Nanobody edits against trafficking protein particle complex subunit 2-like protein

The target was trafficking protein particle complex subunit 2-like protein.

Target sequence: MAVCIAVIAKENYPLYIRSTPTESELKFHYMVHTSLDVVDEKISAMGKALVDQRELYLGLLYPTEDYKVYGYVTNSKVKFVMVVDSSNTALRDNEIRSMFRKLHNSYTDVMCNPFYNPGDRIQSRAFDTMVTSMMIQVC

Starting nanobody, numbered sequentially along the chain: QVQLQESGGGLVQAGGSLRLSCVASGRPLSDLMNVWFRQAPGKERKFVAAIYLEFTYYAESVKGRFTISRDNAKNTVHLQMNSLKPEDTAVYYCHSDKLTTYDGYWGKGTQVTVSS

Co-folded model of the target and the binder:
Amino acid sequence: MAVCIAVIAKENYPLYIRSTPTESELKFHYMVHTSLDVVDEKISAMGKALVDQRELYLGLLYPTEDYKVYGYVTNSKVKFVMVVDSSNTALRDNEIRSMFRKLHNSYTDVMCNPFYNPGDRIQSRAFDTMVTSMMIQVC
Amino acid sequence: QVQLQESGGGLVQAGGSLRLSCVASGRPLSDLMNVWFRQAPGKERKFVAAIYLEFTYYAESVKGRFTISRDNAKNTVHLQMNSLKPEDTAVYYCHSDKLTTYDGYWGKGTQVTVSS
């Protein structure tokens, strides 16, 4: 299960960040923000090759002693960042990919709301519910 | 409850500079993400710049020309706008948001007009 999930605008400011209350949330916010340099480097290296939706998964951006940080980018350059506890061996690469696909689908639903302006803060209960399910999964 | 008041807008010639300010009451801005948006008549609101923690963010159209900063002692966020262009003409809105809740706050906006 994830300990922090973030949705990041093309311009790299956060549209949404949520973290578990078991750690200092500022620590995870700093980890997300420092990971964006790695995300931007990977996006630049991929160039126009990001047309395949299944190839938008950036994989592990970097590990720390306690956490692993994963990335994903959409066609519109909105980024998803996920922080996972390093001790959680149940979350393999395929499960991380599946979580990002669910997150992408939920973000697409936010974009379909005619009252949502792209670039605005995400304030959706349905989106929160999906994020909650990714953070509370039984080990 | 956070209340936001923008100031510093006005009419300026192309190539000129303006400094916008957003003063907050009710909560320290240092705990919040602070964003400048702008909206030209009949257009969608667009992101300009943001500051959160020690990080700053800029729209590509303003990088190198605009600088966002925060003065924690005065609970104020500034947008220094240099090398202004007619396409920068818009109402500029200050927005403050605690990312971990749904408490987002908007100012009333300040008009910036850049003449050619």

All structures and binding changes described here are a model's predictions, not measurements.

Round 1 applied H95N/D97G to CDR3 of the starting binder, the first reference. His95 had no stable target contact, while Asp97 formed a salt bridge with target Arg121. Computed binding went up, and this variant became the reference. Asn95 hydrogen-bonded to Arg121, which Gly97 only grazed. A neutral polar partner may have suited this arginine better, although neither edit was tested alone.

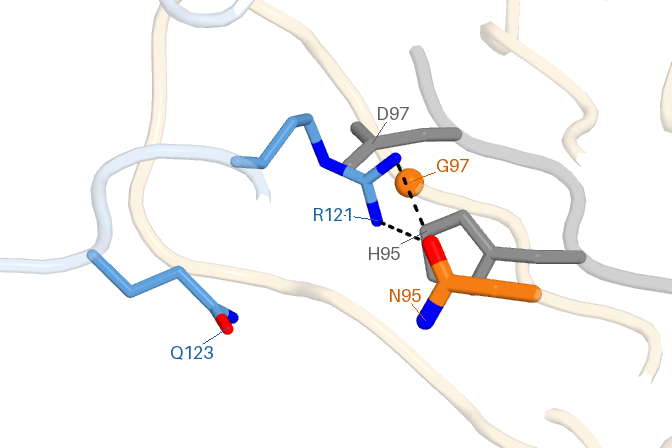
H95N/D97G near target Arg121 and Gln123, with old side chains gray, new ones orange and target residues blue. These views use one predicted model apiece and draw its polar contacts as dashes; the discussion ignores those that don't recur across predictions.

Round 2 tested T100D in CDR3, where Thr100 brushed target Ile17, Arg18 and Glu25. The result was a predicted gain, and the edit was kept. Asp100 only skimmed target Tyr16, Ile17 and Asp128, and binder Tyr102 stopped packing against target Gln123, so the contacts did not explain the improvement.

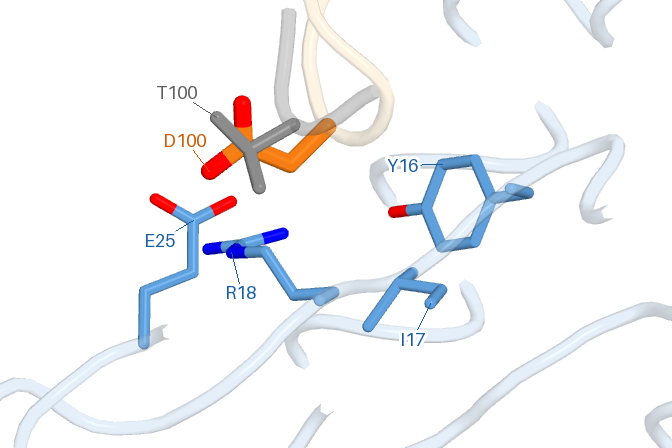
T100D beside target Tyr16, Ile17, Arg18 and Glu25.

Round 3 combined Y57F/G97E/D100Y/G104N. Tyr57 in CDR2 rested on the target loop of Asn12, Tyr13 and Pro14, while the three CDR3 residues made only glancing contacts. The variant underperformed badly in silico. Phe57 held the loop, Glu97 formed a salt bridge with target Arg121, and Tyr100 engaged target Tyr16 and Arg18. However, backbone hydrogen bonds from binder Leu99 to target Ile17 and binder Asp103 to Arg121 disappeared, suggesting that the added bulk displaced CDR3.

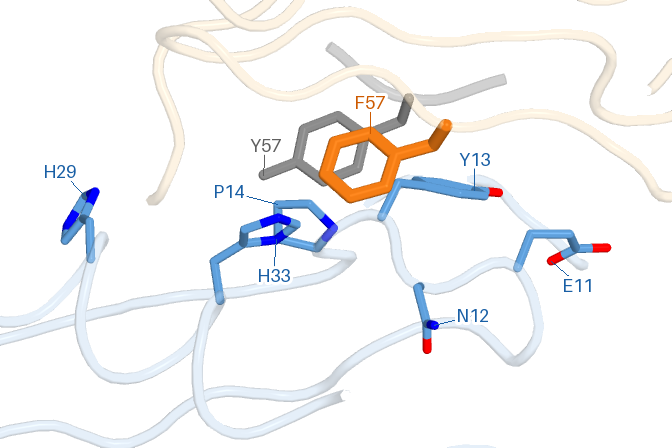
Y57F near target Asn12, Tyr13, Pro14 and His33.

Round 4 made the single edit L99F. Leu99 in CDR3 lay against target Pro14, Tyr16, Ile17 and Arg121, with its backbone bonded to Ile17. Computed binding was essentially unchanged, and the reference stood. Phe99 also reached target Leu15, but the Ile17 bond was lost, as were those from binder Lys98 and Asp103 to Arg121. Broader packing may have offset the missing bonds.

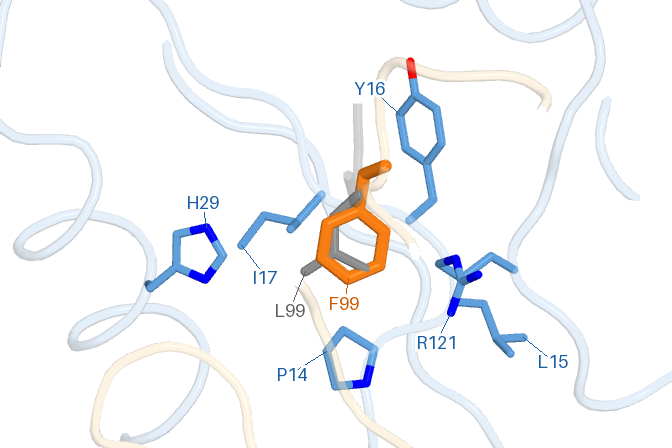
L99F against target Pro14, Leu15, Tyr16, Ile17 and Arg121.

Round 5 introduced F55I/L99P/Y102V/D103T. Phe55 in CDR2 covered Leu26, His29, Tyr30 and His33 on a target helix. Leu99 occupied the patch around target Pro14, Tyr102 grazed target Asp128, and Asp103 hydrogen-bonded to target Arg121. A large predicted loss followed. Val102 reached target Arg125 and Thr103 kept the bond, but Ile55 gave up Leu26 and Pro99 retained only Ile17. Reduced hydrophobic coverage was a plausible cause.

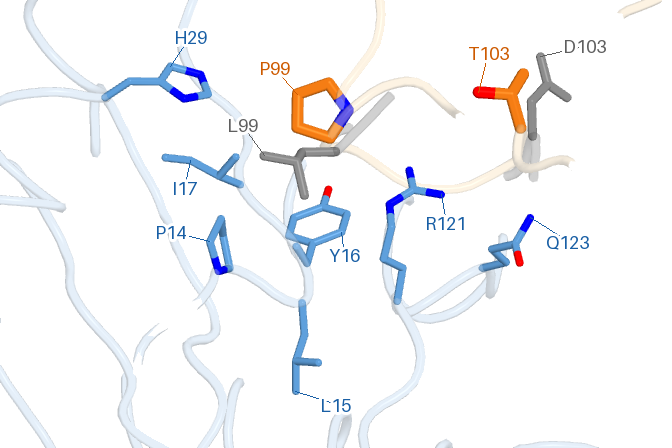
L99P and D103T near target Pro14, Ile17, Arg121 and Gln123.

Round 6 paired Y52W/N95I. Tyr52 in CDR2 hydrogen-bonded to target Glu25 and leaned on target His29, while Asn95 bonded to target Arg121. Computed binding went down. Trp52 contacted Pro14 and His29 on the target but lost Glu25, and Ile95 found no lasting partner. Binder Asp100 also came close to the like-charged Glu25. The missing polar bonds or this repulsion could have been responsible.

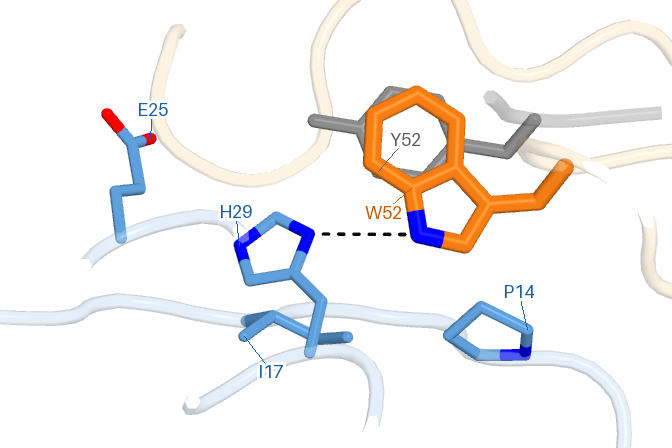
Y52W among target Pro14, Ile17, Glu25 and His29.

Round 7 tested F55L/Y57V/Y102R/G104D. Phe55 and Tyr57 covered the target's His29 helix and Pro14 loop, respectively, whereas Tyr102 and Gly104 were in only faint contact. The variant underperformed the reference in silico. Leu55 lost Leu26 and His29, and Val57 lost Pro14. Asp104 bonded to target Gln123, and Arg102 formed a salt bridge with target Asp128 but sat near the positive target Arg125. These polar additions apparently did not compensate for the lost packing and for broken hydrogen bonds at binder Asn95 and Leu99.

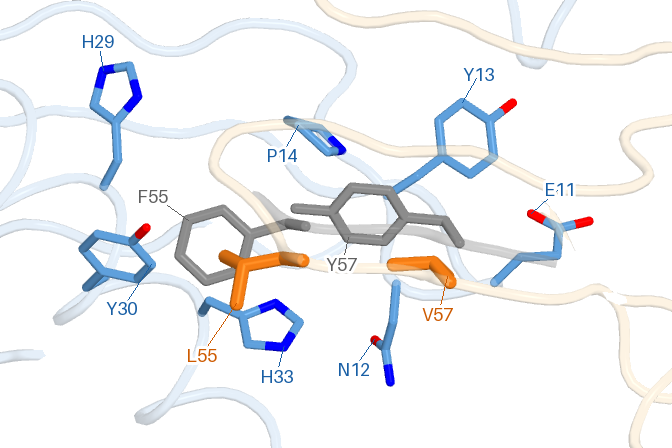
F55L and Y57V near target Tyr13, Pro14, His29, Tyr30 and His33.

Round 8 applied G97D/D100N. Gly97 lay just within reach of target Arg121, and Asp100 skimmed target Tyr16, Ile17 and Asp128. The outcome was a predicted loss. Asp97 restored the original salt bridge and Asn100 bonded to target Glu25, yet the backbone bonds at binder Leu99 and Asp103 broke, as in round 3. Glycine at 97 may have let CDR3 settle more closely against the target.

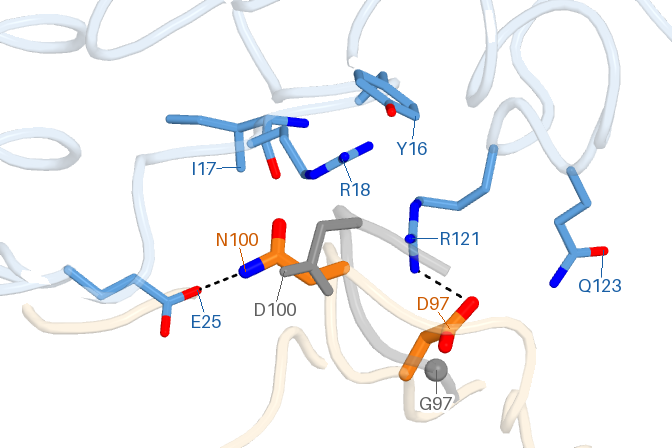
G97D/D100N near target Ile17, Glu25, Arg121 and Gln123.

Round 9 tried K98W in CDR3, where Lys98 made a backbone hydrogen bond with target Arg121. Computed binding fell. Trp98 kept that bond and added nothing, so the contacts offered no explanation.

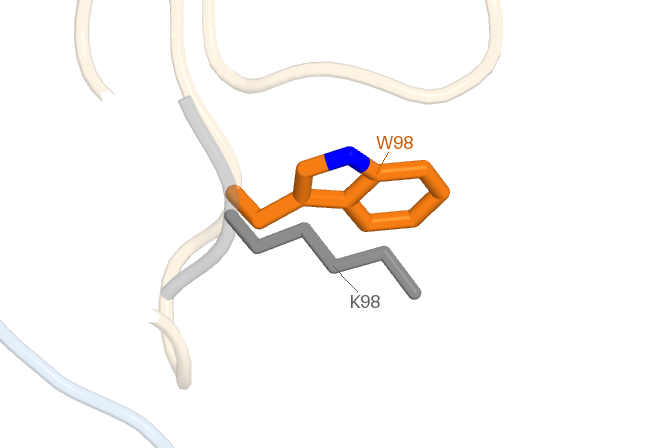
K98W, with no target residue close enough to be drawn.

Round 10 introduced L99G/T101S. Leu99 packed against target Pro14, Tyr16, Ile17 and Arg121, while Thr101 brushed target Ile122 and Gln123. The predicted loss was large. Ser101 behaved like the threonine, whereas Gly99 kept the backbone bond to Ile17 but none of the packing. Together with round 4, this suggested that hydrophobic bulk at 99 mattered more than that bond.

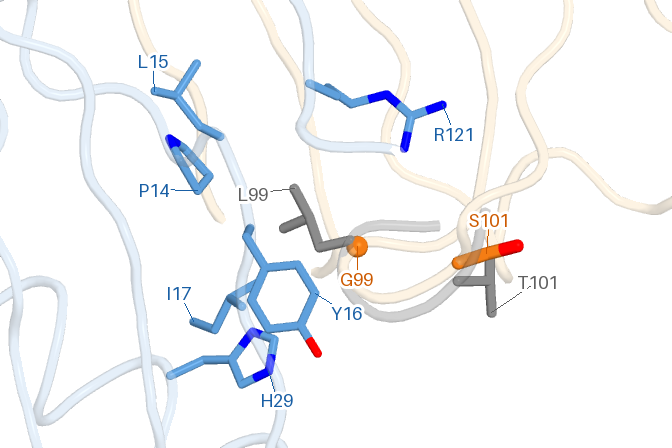
L99G/T101S near target Pro14, Tyr16, Ile17 and Arg121.

Round 11 examined F55L alone, replacing the ring that spanned target Leu26, His29, Tyr30 and His33. Computed binding went down. Leu55 reached only the histidines, and binder Lys98 and Asp103 lost their bonds to target Arg121. The broad phenyl face probably covered successive helical turns in a way that leucine could not.

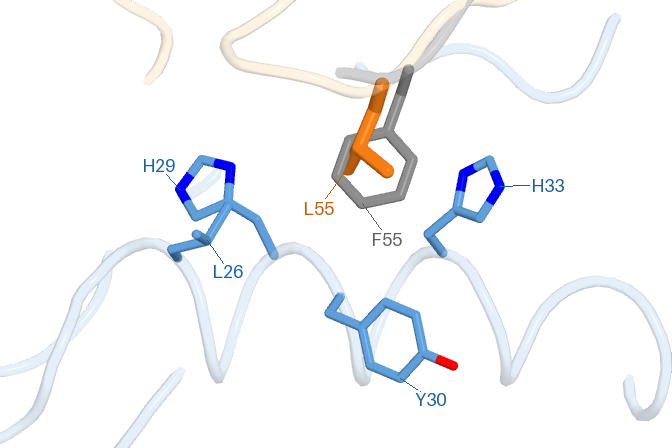
F55L against target Leu26, His29, Tyr30 and His33.

Round 12 combined L53F/F55Y/S96R/Y105T. In CDR2, Leu53 touched target Leu26 and Phe55 lay along the same helix. In CDR3, Ser96 and Tyr105 grazed target Arg121. The variant heavily underperformed in silico and adopted a different pose. Phe53 moved to target Tyr13 and Pro14, Tyr55 moved to target Ile17 and His29, and neither Arg96 nor Thr105 held a contact. The rearrangement prevented attribution to any one edit.

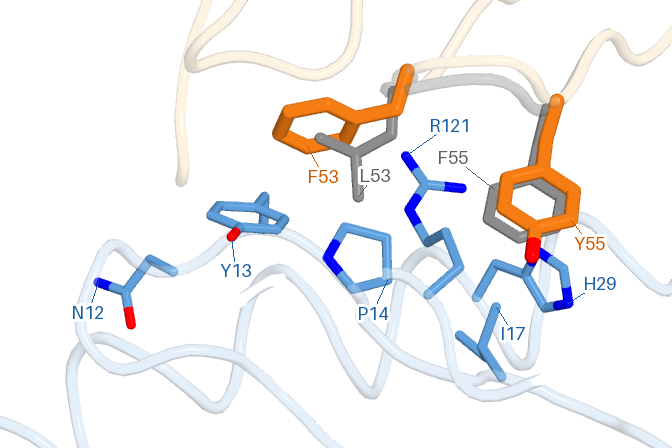
L53F and F55Y near target Tyr13, Pro14, Ile17 and His29, with the old binder laid onto the new pose.

Round 13 applied L99F/D100T/D103E/G104S. Leu99 sat on the target's Pro14 patch, Asp103 made a backbone bond with target Arg121, and Asp100 and Gly104 touched the target only lightly. The variant outperformed the reference in silico and replaced it. Phe99 added target Leu15, Glu103 made a backbone bond with target Gln123, and binder Tyr102 packed against Gln123. Thr100 had no stable contact, and Ser104 remained peripheral. Because L99F alone had been neutral, the gain probably depended on the other edits or their combination.

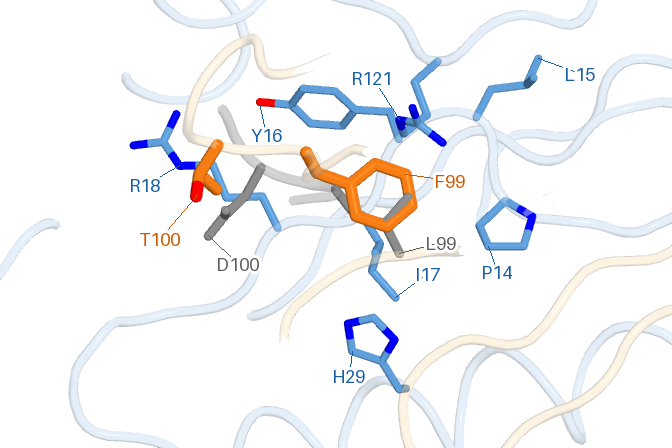
L99F and D100T near target Pro14, Leu15, Tyr16, Ile17 and Arg121.

Round 14 tested Y52F/F55Y/G97D/F99L. Tyr52 bonded to target Glu25, Phe55 covered the helix, Gly97 grazed target Arg121, and Phe99 spanned target Pro14 to Ile17 as well as Arg121. Computed binding dropped sharply. Phe52, lacking a hydroxyl, lost Glu25. Tyr55 lost target Leu26 and His29, and Leu99 kept only Pro14 and Arg121. Asp97 regained its salt bridge while binder Asn95 lost its bond to Arg121, hinting that the two competed.

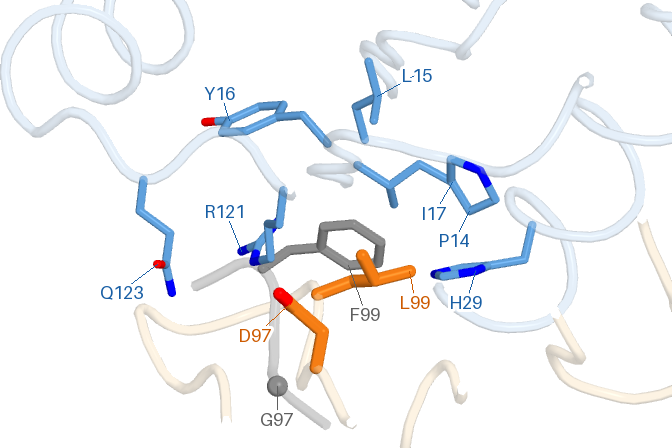
G97D and F99L near target Pro14, Ile17, Arg121 and Gln123.

Round 15 introduced Y52I/G97T/Y102V/S104Q. Tyr52 engaged target Glu25 and His29, and Gly97 and Ser104 brushed target Arg121. Tyr102 packed against target Gln123, Arg125 and Asp128, hydrogen-bonding to Gln123 and Asp128. A large predicted loss came with a shifted pose. Thr97 and Gln104 gained hydrogen bonds, but Ile52 lost Glu25, Val102 scarcely reached the target, and binder Phe55 slipped off Leu26 and His29. Removing both tyrosines may have loosened the interface.

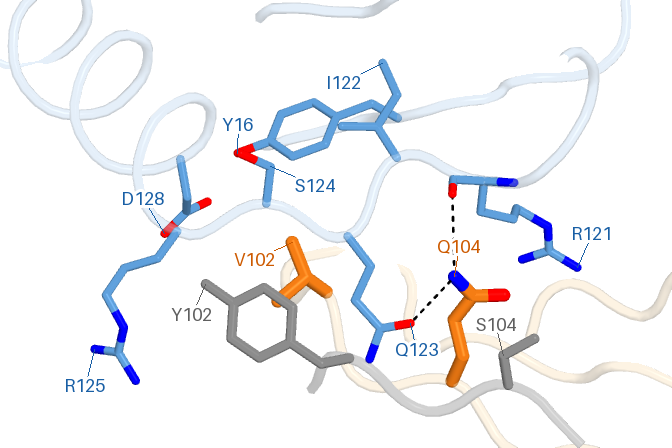
Y102V and S104Q near target Arg121, Gln123, Arg125 and Asp128.

Round 16 paired F55T/S104P. Phe55 covered the target helix from Leu26 to His33, and Ser104 lightly touched target Arg121 and Gln123. Computed binding went down steeply. Thr55 reached only His33, while Pro104 packed against Gln123 and binder Glu103 lost its backbone bond there. Both the smaller side chain and the rigid proline could have contributed.

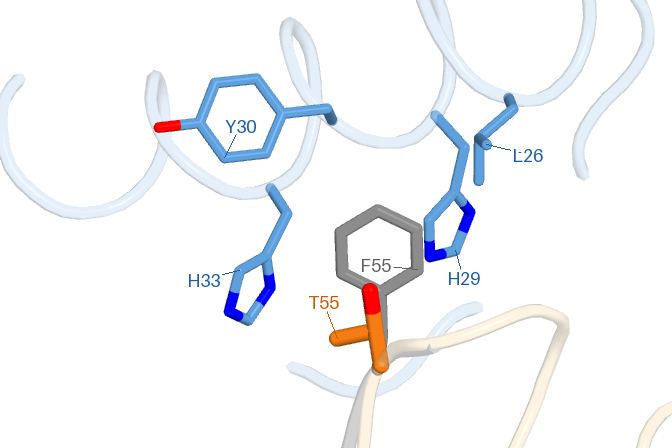
F55T beside target Leu26, His29, Tyr30 and His33.

The best design was that of round 13, with a confidently modelled interface and a large predicted gain over the start. It carried H95N/D97G/L99F/D103E/G104S, with position 100 back to threonine.

Final nanobody: QVQLQESGGGLVQAGGSLRLSCVASGRPLSDLMNVWFRQAPGKERKFVAAIYLEFTYYAESVKGRFTISRDNAKNTVHLQMNSLKPEDTAVYYCNSGKFTTYESYWGKGTQVTVSS

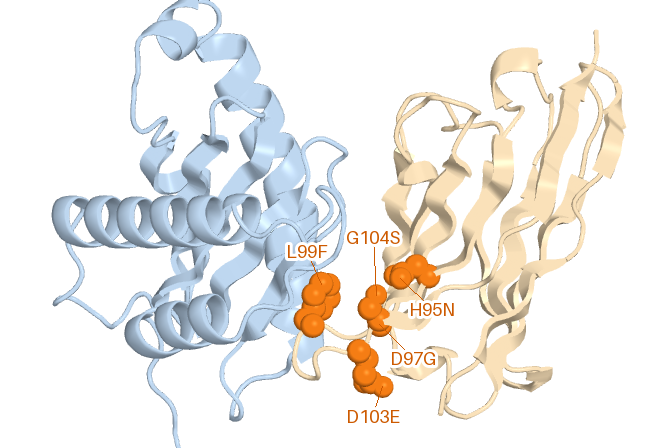
The final complex, with the target pale blue, the binder pale orange and side chains that differ from the start as orange spheres.

The predictions favored phenylalanine at binder position 55, across the target's Leu26 to His33 helix, and leucine or phenylalanine at 99, on the Pro14 to Ile17 patch. With support only from combined edits, they also favored tyrosines at 52, 57 and 102, facing target Glu25, Pro14 and Asp128, respectively, and Asn95 with Gly97 beside target Arg121. Glu103 and Ser104 suited the Gln123 region in the best combination. Framework Arg45, paired with target Asp120, and Phe47, against target Glu11 and Tyr13, contributed contacts but were never varied. The predictions disfavored smaller side chains at 55 or 99, tryptophan at 98, and designs that gained a salt bridge at 97 while losing nearby hydrogen bonds.